A phenylalanine on a β-strand of the target, a DUF2513 domain-containing protein from Campylobacter, offers its ring to the binder amid isoleucines, a leucine, a tyrosine and several polar side chains. The binder is a helical miniprotein of 93 residues.

Target sequence: MKGFRMDNLKHFDICIGLILAHLAKNFPTKIILRVDEILALKDKSFESVDAEFVCECIEFLYDEGFIVYYEKHEANGGLYSFARLSLKGLVALKAEPKTLKEGESIGDKLKESLTSMSFDALGDIASGLLVNWVTKGLM

Starting binder: SAKEAAEARMEEVKAEVLGLIPDPRQRNGVRKSLEFLLKNAAKAKSGDFPPDLMGDARRLMPKLLDYFRDVLEKNGVDPAIVDRIMDILRRNV

The predicted pose of the binder on its target:
């Protein structure tokens, strides 16, 4: 098994997975997306990830149209009010790639991986989501 | 105006809440989170959210209160003071 991507790309994949899993768990309810809550879930193997990095990940998903929010606030490393998956994000999470169990969506797997605290799985699923979305042309 | 009145009331609430916290490090640790909560409460009371978010604002306020309780506890604020603060906030937001 290849053990390595650049640390920032691995941290990005895991953070995206955490963000998407949290939003999927709460969908369709708009929430306060808390950077401190995401940081509290991170694996010790990437302890160097800070609030600014998580904010960049959230804003990347926003910029690419996978999530929506109303306003960012600076408290406790960052709060994003009225956060939810966009339609694009929801459709991406509903995808059922052939690598998953029949009838199982990416969103289902993300929520399971968050519940089990499997951060490598979260990162792999998030990476696959982005690649799958681009290659399927559903953007 | 209704916006100015709501903001003035929330500044009074801010001063009351911070006044219950004797440790200045704890006050500093919760200040921004308290300001965030009260800014949103003022907006909700004065209707200063976009129309499509006003319904969501009412549902979100209990979550903002839960968030702030967590902030107080993580900063080590005495549980009895936390309860008093939350009672004040529930009456005013």
């Amino acid at each position: 098994m290849k053990g390595f991507r650049m640390d920032n790309l691995k941290h990005f994949d895991i953070c995206i997975g955490l963000i998407l899993a949290h939003l999927a768990k709460n969908f369709p309810t708009k929430i306060i997306l808390r950077v401190d809550e995401i940081l509290a879930l991170k694996d010790k193997s990437f302890e160097s990830v800070d609030a600014e990095f998580v904010c960049e990940c959230i804003e990347f998903l926003y910029d690419e149209g996978f999530i929506v929010y109303y306003e960012k606030h600076e408290a406790n490393g960052g709060l994003y009010s009225f956060a939810r998956l966009s339609l694009k994000g929801l459709v991406a999470l509903k995808a059922e790639p052939k690598t998953l169990k029949e009838g199982e969506s990416i969103g289902d797997k993300l929520k399971e991986s968050l519940t089990s605290m499997s951060f490598d799985a979260l990162g792999d699923i998030a990476s696959g989501l982005l690649v799958n979305w681009v290659t399927k042309g559903l953007m | 105006s209704a916006k100015e009145a709501a903001e003035a009331r929330m500044e009074e609430v801010k001063a009351e809440v911070l006044g219950l916290i004797p440790d200045p490090r704890q006050r500093n640790g919760v200040r921004k989170s308290l300001e965030f909560l009260l800014k949103n409460a003022a907006k909700a009371k004065s209707g200063d959210f976009p129309p499509d978010l006003m319904g969501d604002a009412r549902r979100l306020m209990p979550k903002l209160l839960d968030y702030f309780r967590d902030v107080l506890e993580k900063n080590g604020v005495d549980p009895a003071i936390v309860d008093r603060i939350m009672d004040i906030l529930r009456r005013n937001v």

That phenylalanine is the target's F82, and the binder meets it with F49, L53, D56, A57 and L60. The binder's second and third helices and the loop between them form the interface. All structures and outcomes here come from modelling, so they are plausible predictions that no measurement has confirmed. Each mutant is built on, and compared with, the current lead, which at first is the starting design.

## Mutant 1: F49M

With F49M in its loop, the binder is predicted to bind more weakly. F49 lies against the target's Y70 and F82, whereas the methionine version cannot be placed reliably. A flexible chain is probably a poor substitute for a flat ring between aromatic neighbours.

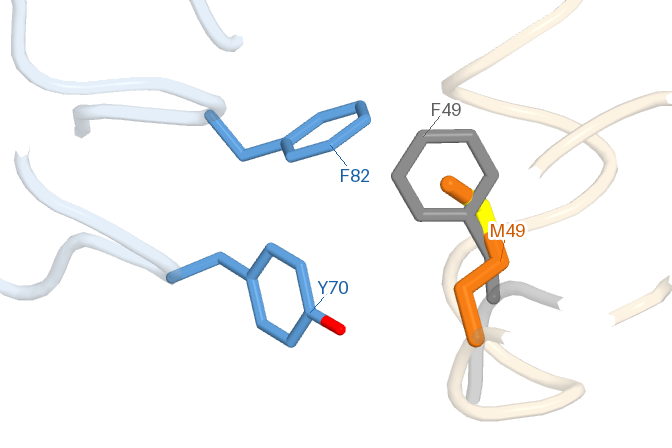
F49M beside the target's Y70 and F82, with the old side chain gray, the new one orange and target residues blue. Here and below, any dashes link polar atoms that lie close in one sampled model; a bond that most other predictions lack is treated as absent in the text.

## Mutant 2: F36Y

F36Y, in helix 2, is predicted to be damaging. The phenylalanine rests on the target's H73 and L79, and with tyrosine the model finds no dependable arrangement. The only addition is a hydroxyl, which may lack room or a hydrogen-bonding partner.

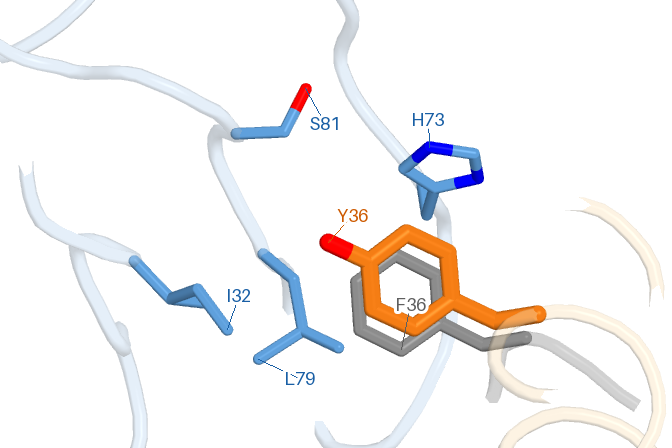
F36Y with the target's I32, H73, L79 and S81.

## Mutant 3: S33D

Predicted binding is stronger with S33D, also in helix 2. Serine hydrogen-bonds to the target's N76; aspartate keeps that bond and reaches H73 too, plausibly because its carboxylate can accept hydrogen bonds on both sides.

Elsewhere, the binder's F36, L53 and R59 gain contact with the target's E71, K30 and T29, respectively, while its K43 gives up a salt bridge to E71. This mutant becomes the current lead.

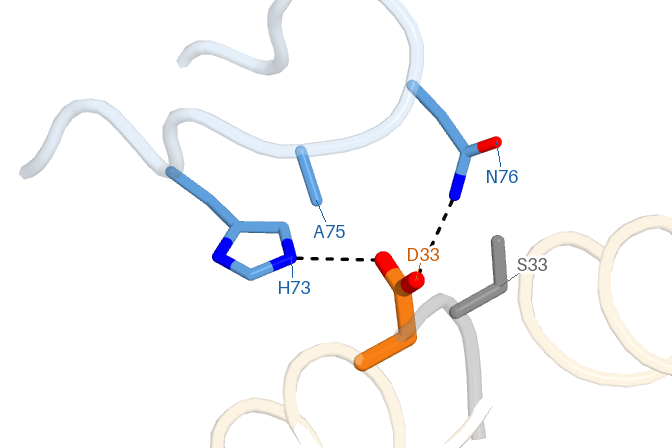
S33D with the target's H73, A75 and N76.

## Mutant 4: K43Y and F49V

Together, K43Y and F49V are predicted to bind much more weakly. In the current lead, K43 of helix 2 hydrogen-bonds to the target's Y70, and F49 covers Y70 and F82. The mutant has no trustworthy bound structure. Valine may be too small to replace the ring, but the two swaps cannot be judged separately.

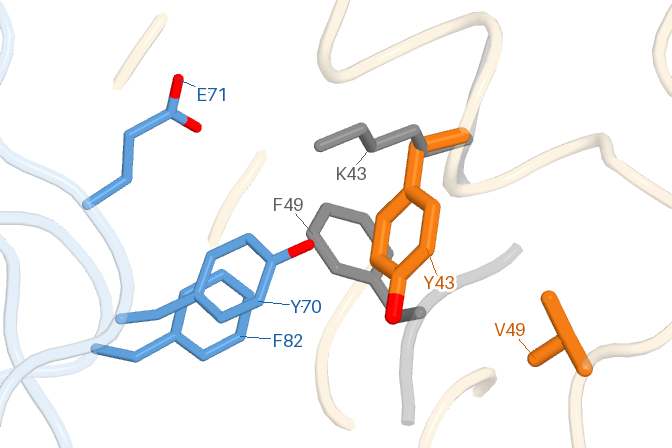
K43Y and F49V laid onto the earlier design's pose, with the target's Y70, E71 and F82.

## Mutant 5: D33T

D33T weakens predicted binding. Threonine keeps the hydrogen bond to the target's N76 but loses the one to H73, and the binder's L60 slips off the target's I32. Gains elsewhere, including a restored salt bridge from K43 to the target's E71, do not compensate. Serine and threonine both miss H73, which suggests that reaching it is aspartate's advantage.

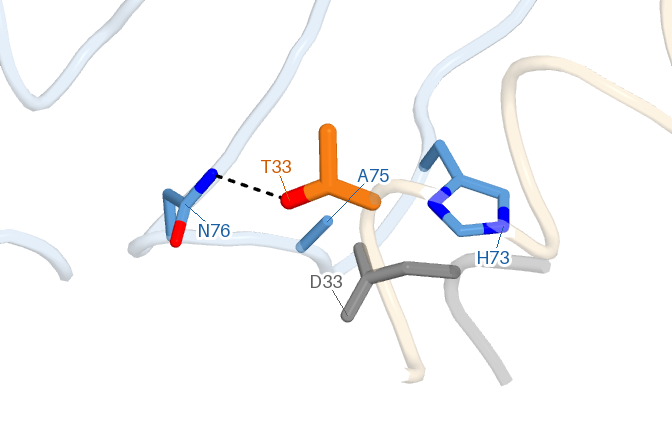
D33T with the target's H73, A75 and N76.

## Mutant 6: F49L and P50W

The loop swaps F49L and P50W are predicted to be severely damaging. F49 and P50 both lean on the target's Y70, with F49 also on F82, and without them the binder's position becomes uncertain. Losing the aromatic ring, losing proline's rigidity or adding tryptophan's bulk could each be responsible.

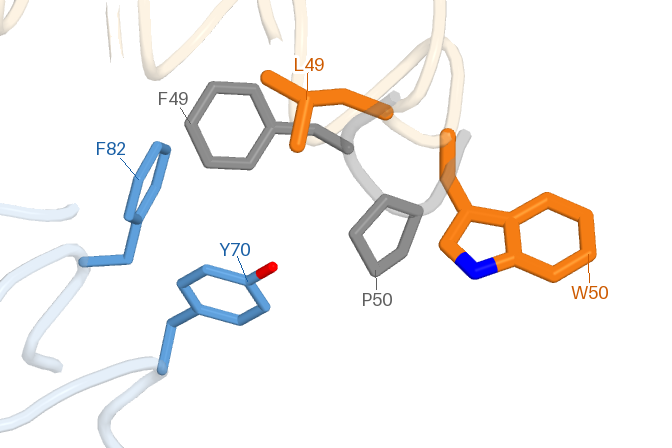
F49L and P50W laid onto the earlier design's pose, with the target's Y70 and F82.

## Mutant 7: L60N

Predicted binding is far weaker with L60N, in helix 3. Leucine nestles among the target's I31, I32 and F82, and the asparagine mutant yields no convincing complex. A polar amide is costly to bury among such side chains, and this lead apparently cannot absorb the cost.

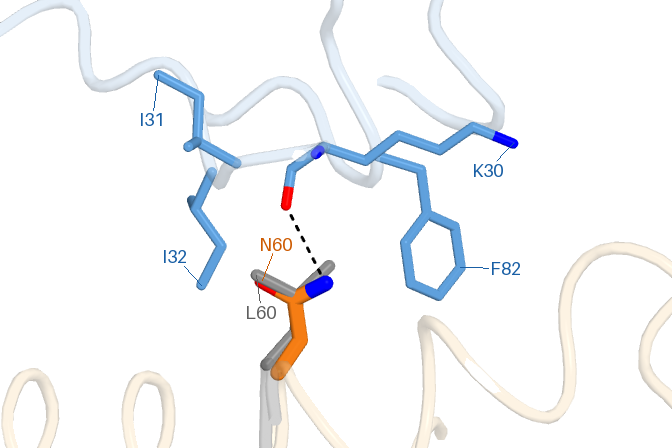
L60N with the target's K30, I31, I32 and F82.

## Mutant 8: A2L

A2L is predicted to be neutral. Neither side chain makes a lasting contact with the target from this spot at the start of helix 1. The binder's R59 loses touch with the target's T29 at no evident cost, and the swap is not kept.

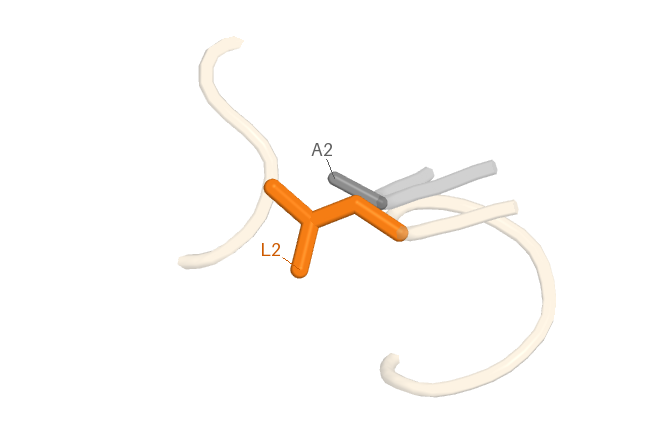
A2L, with no target residue close enough to be drawn.

## Mutant 9: V71H

With V71H in helix 3, the binder is predicted to bind much more weakly. Valine only grazes the target's N76, yet histidine leaves the binding mode unresolved. So light a contact hardly explains the loss, though the larger ring may crowd the target's loop.

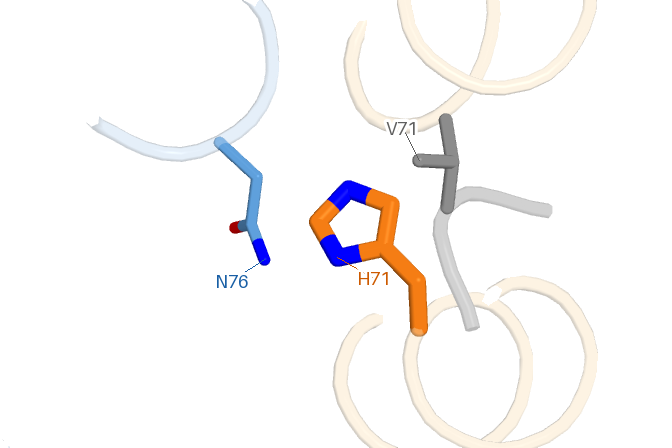
V71H beside the target's N76.

## Mutant 10: K32R

K32R, in helix 2, is predicted to be tolerated, without benefit. Lysine brushes the target's H73, and arginine extends that faint contact to E74 and A75. The charge is preserved and no firm interaction forms, so the current lead keeps its lysine.

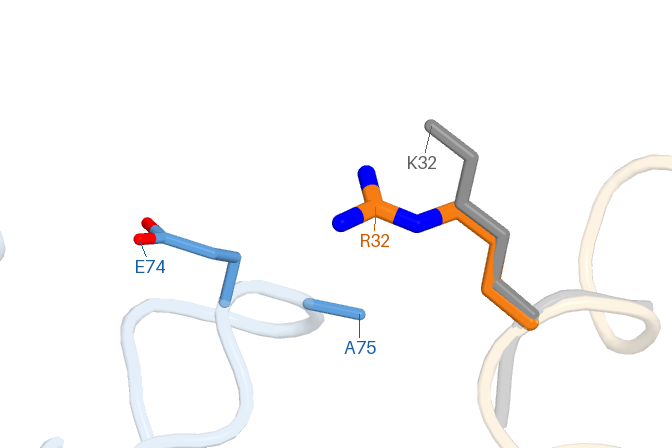
K32R near the target's E74 and A75.

## Mutant 11: K43R

The K43R mutant is predicted to bind more weakly. It trades lysine's hydrogen bond to the target's Y70 for a salt bridge with E71, and the binder's R59 leaves the target's T29. An exposed salt bridge competes with water and may be worth less here than the bond to Y70.

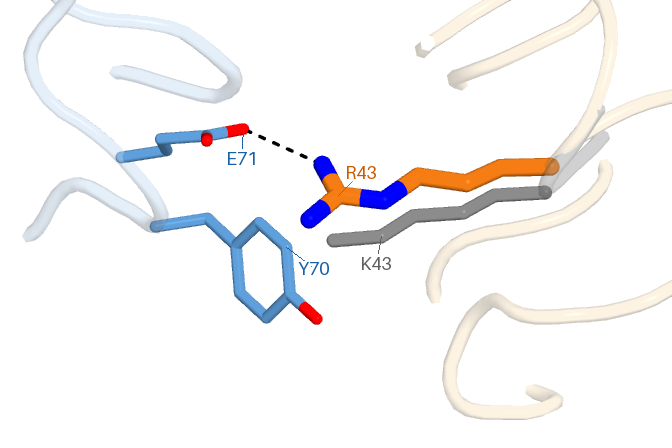
K43R with the target's Y70 and E71.

## Mutant 12: Y67W

Y67W, in helix 3, is predicted to be advantageous. Tyrosine lies against the target's R34, N76 and L79 and hydrogen-bonds to N76. Tryptophan gives up N76, keeps R34 and L79, and adds H73, while the binder's V71 settles against N76.

The broader ring probably covers this surface well enough to outweigh the lost hydrogen bond, along with lost contacts from the binder's R59 to T29 and K63 to I32. This is now the current lead.

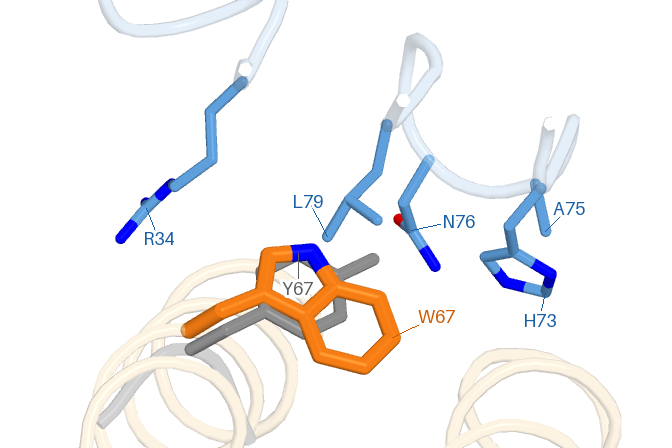
Y67W with the target's R34, H73, A75, N76 and L79.

## Mutant 13: L34A and K63D

Combining L34A in helix 2 with K63D in helix 3 makes predicted binding stronger. Position 34 has no persistent target contact before or after, and position 63 merely skims the target's I32 as either residue. The binder's N75 gains a hydrogen bond to the target's N76.

The local contacts do not explain the gain, and neither swap can be credited alone. Both are carried into the current lead.

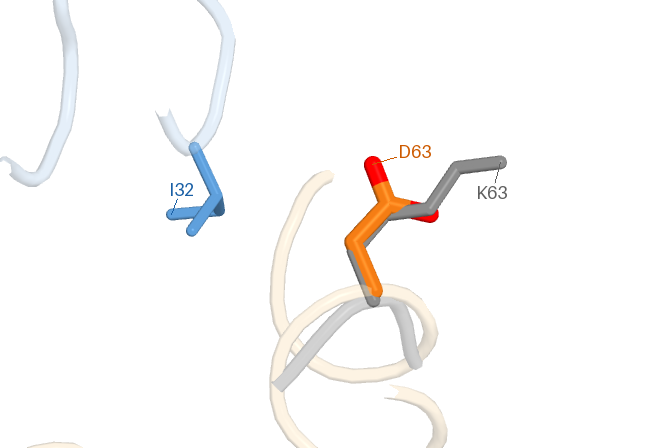
K63D near the target's I32.

## Mutant 14: L60N

Made on the current lead, L60N leaves predicted binding about the same. Asparagine stays against the target's I31 and I32, loses F82 and hydrogen-bonds to the backbone of K30. Meanwhile, the binder's D56 and R59 lose their salt bridge and backbone hydrogen bond to K30.

The same swap was very damaging before Y67W, L34A and K63D arrived, so the improved interface may now hold the binder in place well enough to accommodate it. Leucine is retained.

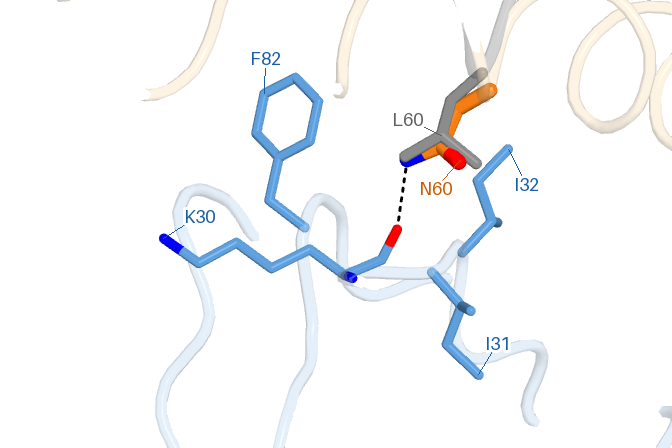
L60N with the target's K30, I31, I32 and F82.

## Mutant 15: L53K

L53K, in helix 3, is predicted to make little difference. Leucine touches the target's K30, Y70 and F82. Lysine still lies along both rings, presumably using its hydrocarbon stem, but brings a positive charge near K30. The current lead is unchanged.

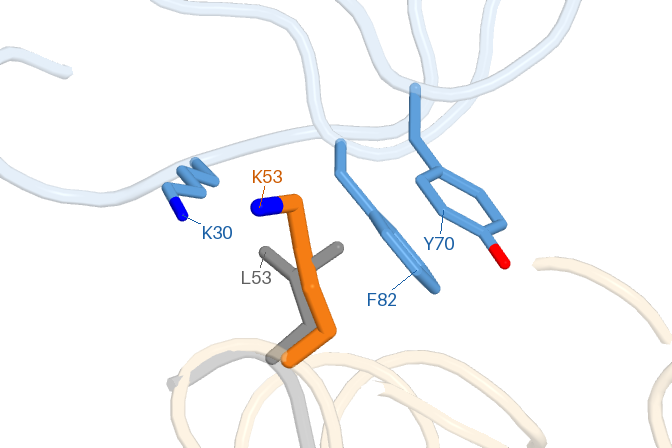
L53K with the target's K30, Y70 and F82.

## Mutant 16: N40S

Predicted binding is weaker with N40S, in helix 2. Asparagine just reaches the target's E71, and the shorter serine makes no sustained contact. That small difference does not readily account for the result.

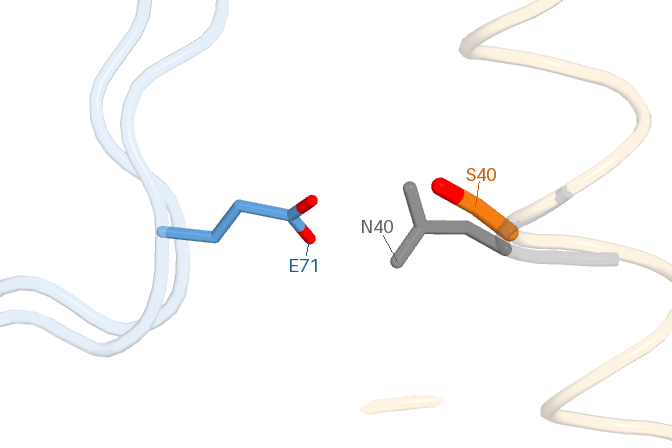
N40S near the target's E71.

## Mutant 17: L64Q

L64Q, in helix 3, is predicted to be highly damaging. Leucine sits against the target's I32 and L79, and with glutamine the model cannot settle on a complex. These nonpolar side chains likely offer an amide nothing in return for the water it sheds.

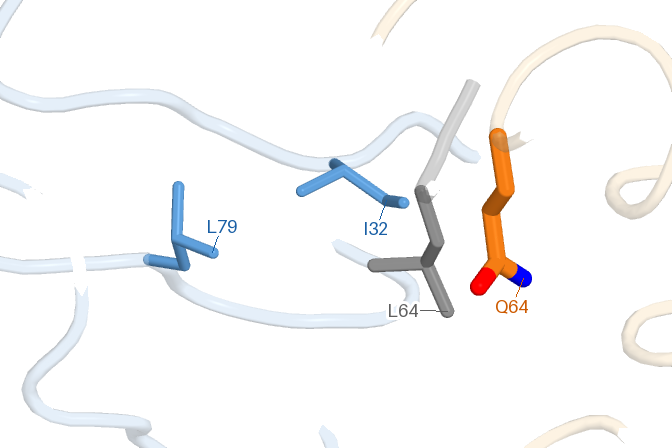
L64Q with the target's I32 and L79.

## Mutant 18: L60E

The L60E mutant is predicted to bind far more weakly. Glutamate keeps leucine's contacts with the target's I32 and F82, trades I31 for S81, and hydrogen-bonds to the backbone of F82. The binder's N75 also loses its bond to the target's N76. This lead tolerates neutral asparagine here, so burying a charge is the likely problem.

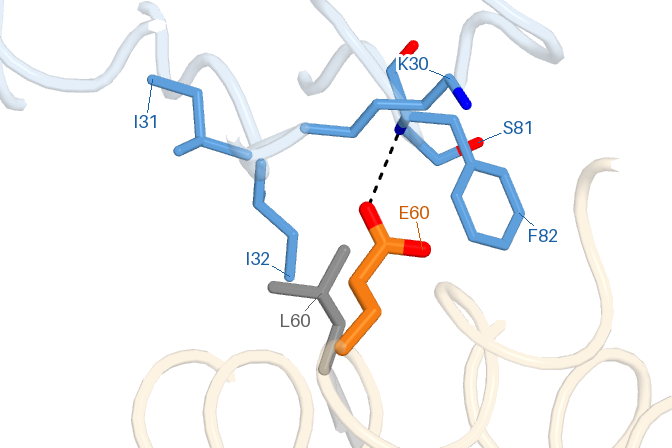
L60E with the target's K30, I31, I32, S81 and F82.

## What the target wants

The best design is mutant 13, which carries S33D, L34A, K63D and Y67W. It is predicted to bind far more tightly than the start, with a confidently modelled interface.

Final binder: SAKEAAEARMEEVKAEVLGLIPDPRQRNGVRKDAEFLLKNAAKAKSGDFPPDLMGDARRLMPDLLDWFRDVLEKNGVDPAIVDRIMDILRRNV

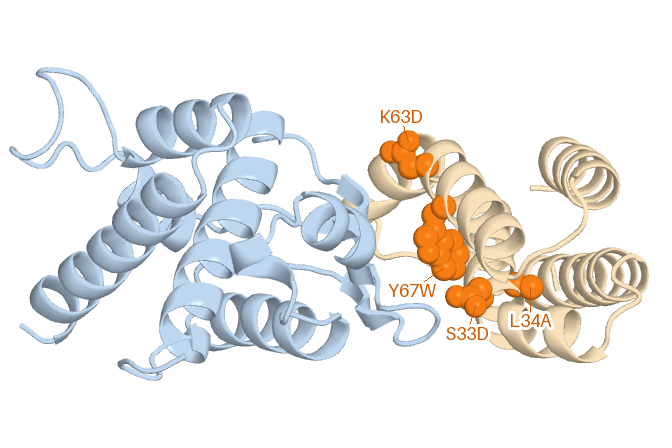
The whole final complex, with the target pale blue, the binder pale orange and the side chains that differ from the start as orange spheres.

The predictions favor a nonpolar centre over the target's strands. On the binder, that means F49, with P50 beside it, against the target's Y70 and F82; L60 and L64 over I31, I32, F82 and L79; and F36 and the broad W67 against H73 and L79.

Around this centre, they favor the binder's D33 bridging the target's H73 and N76, K43 bonding to Y70, and N40 left in place. The binder's K39, D56 and D70 form salt bridges to the target's E71, K30 and R34, though none of the three was swapped. A34 and D63 are supported only as a pair, and positions 2, 32 and 53 accept the alternatives tried.

The swaps to avoid, on these predictions, are a charge like glutamate at binder position 60, a polar amide at 64, an added hydroxyl at 36, a bulky histidine at 71 and loss of the ring at 49. Asparagine at 60 is tolerated only in the improved design, which leaves leucine the safer choice.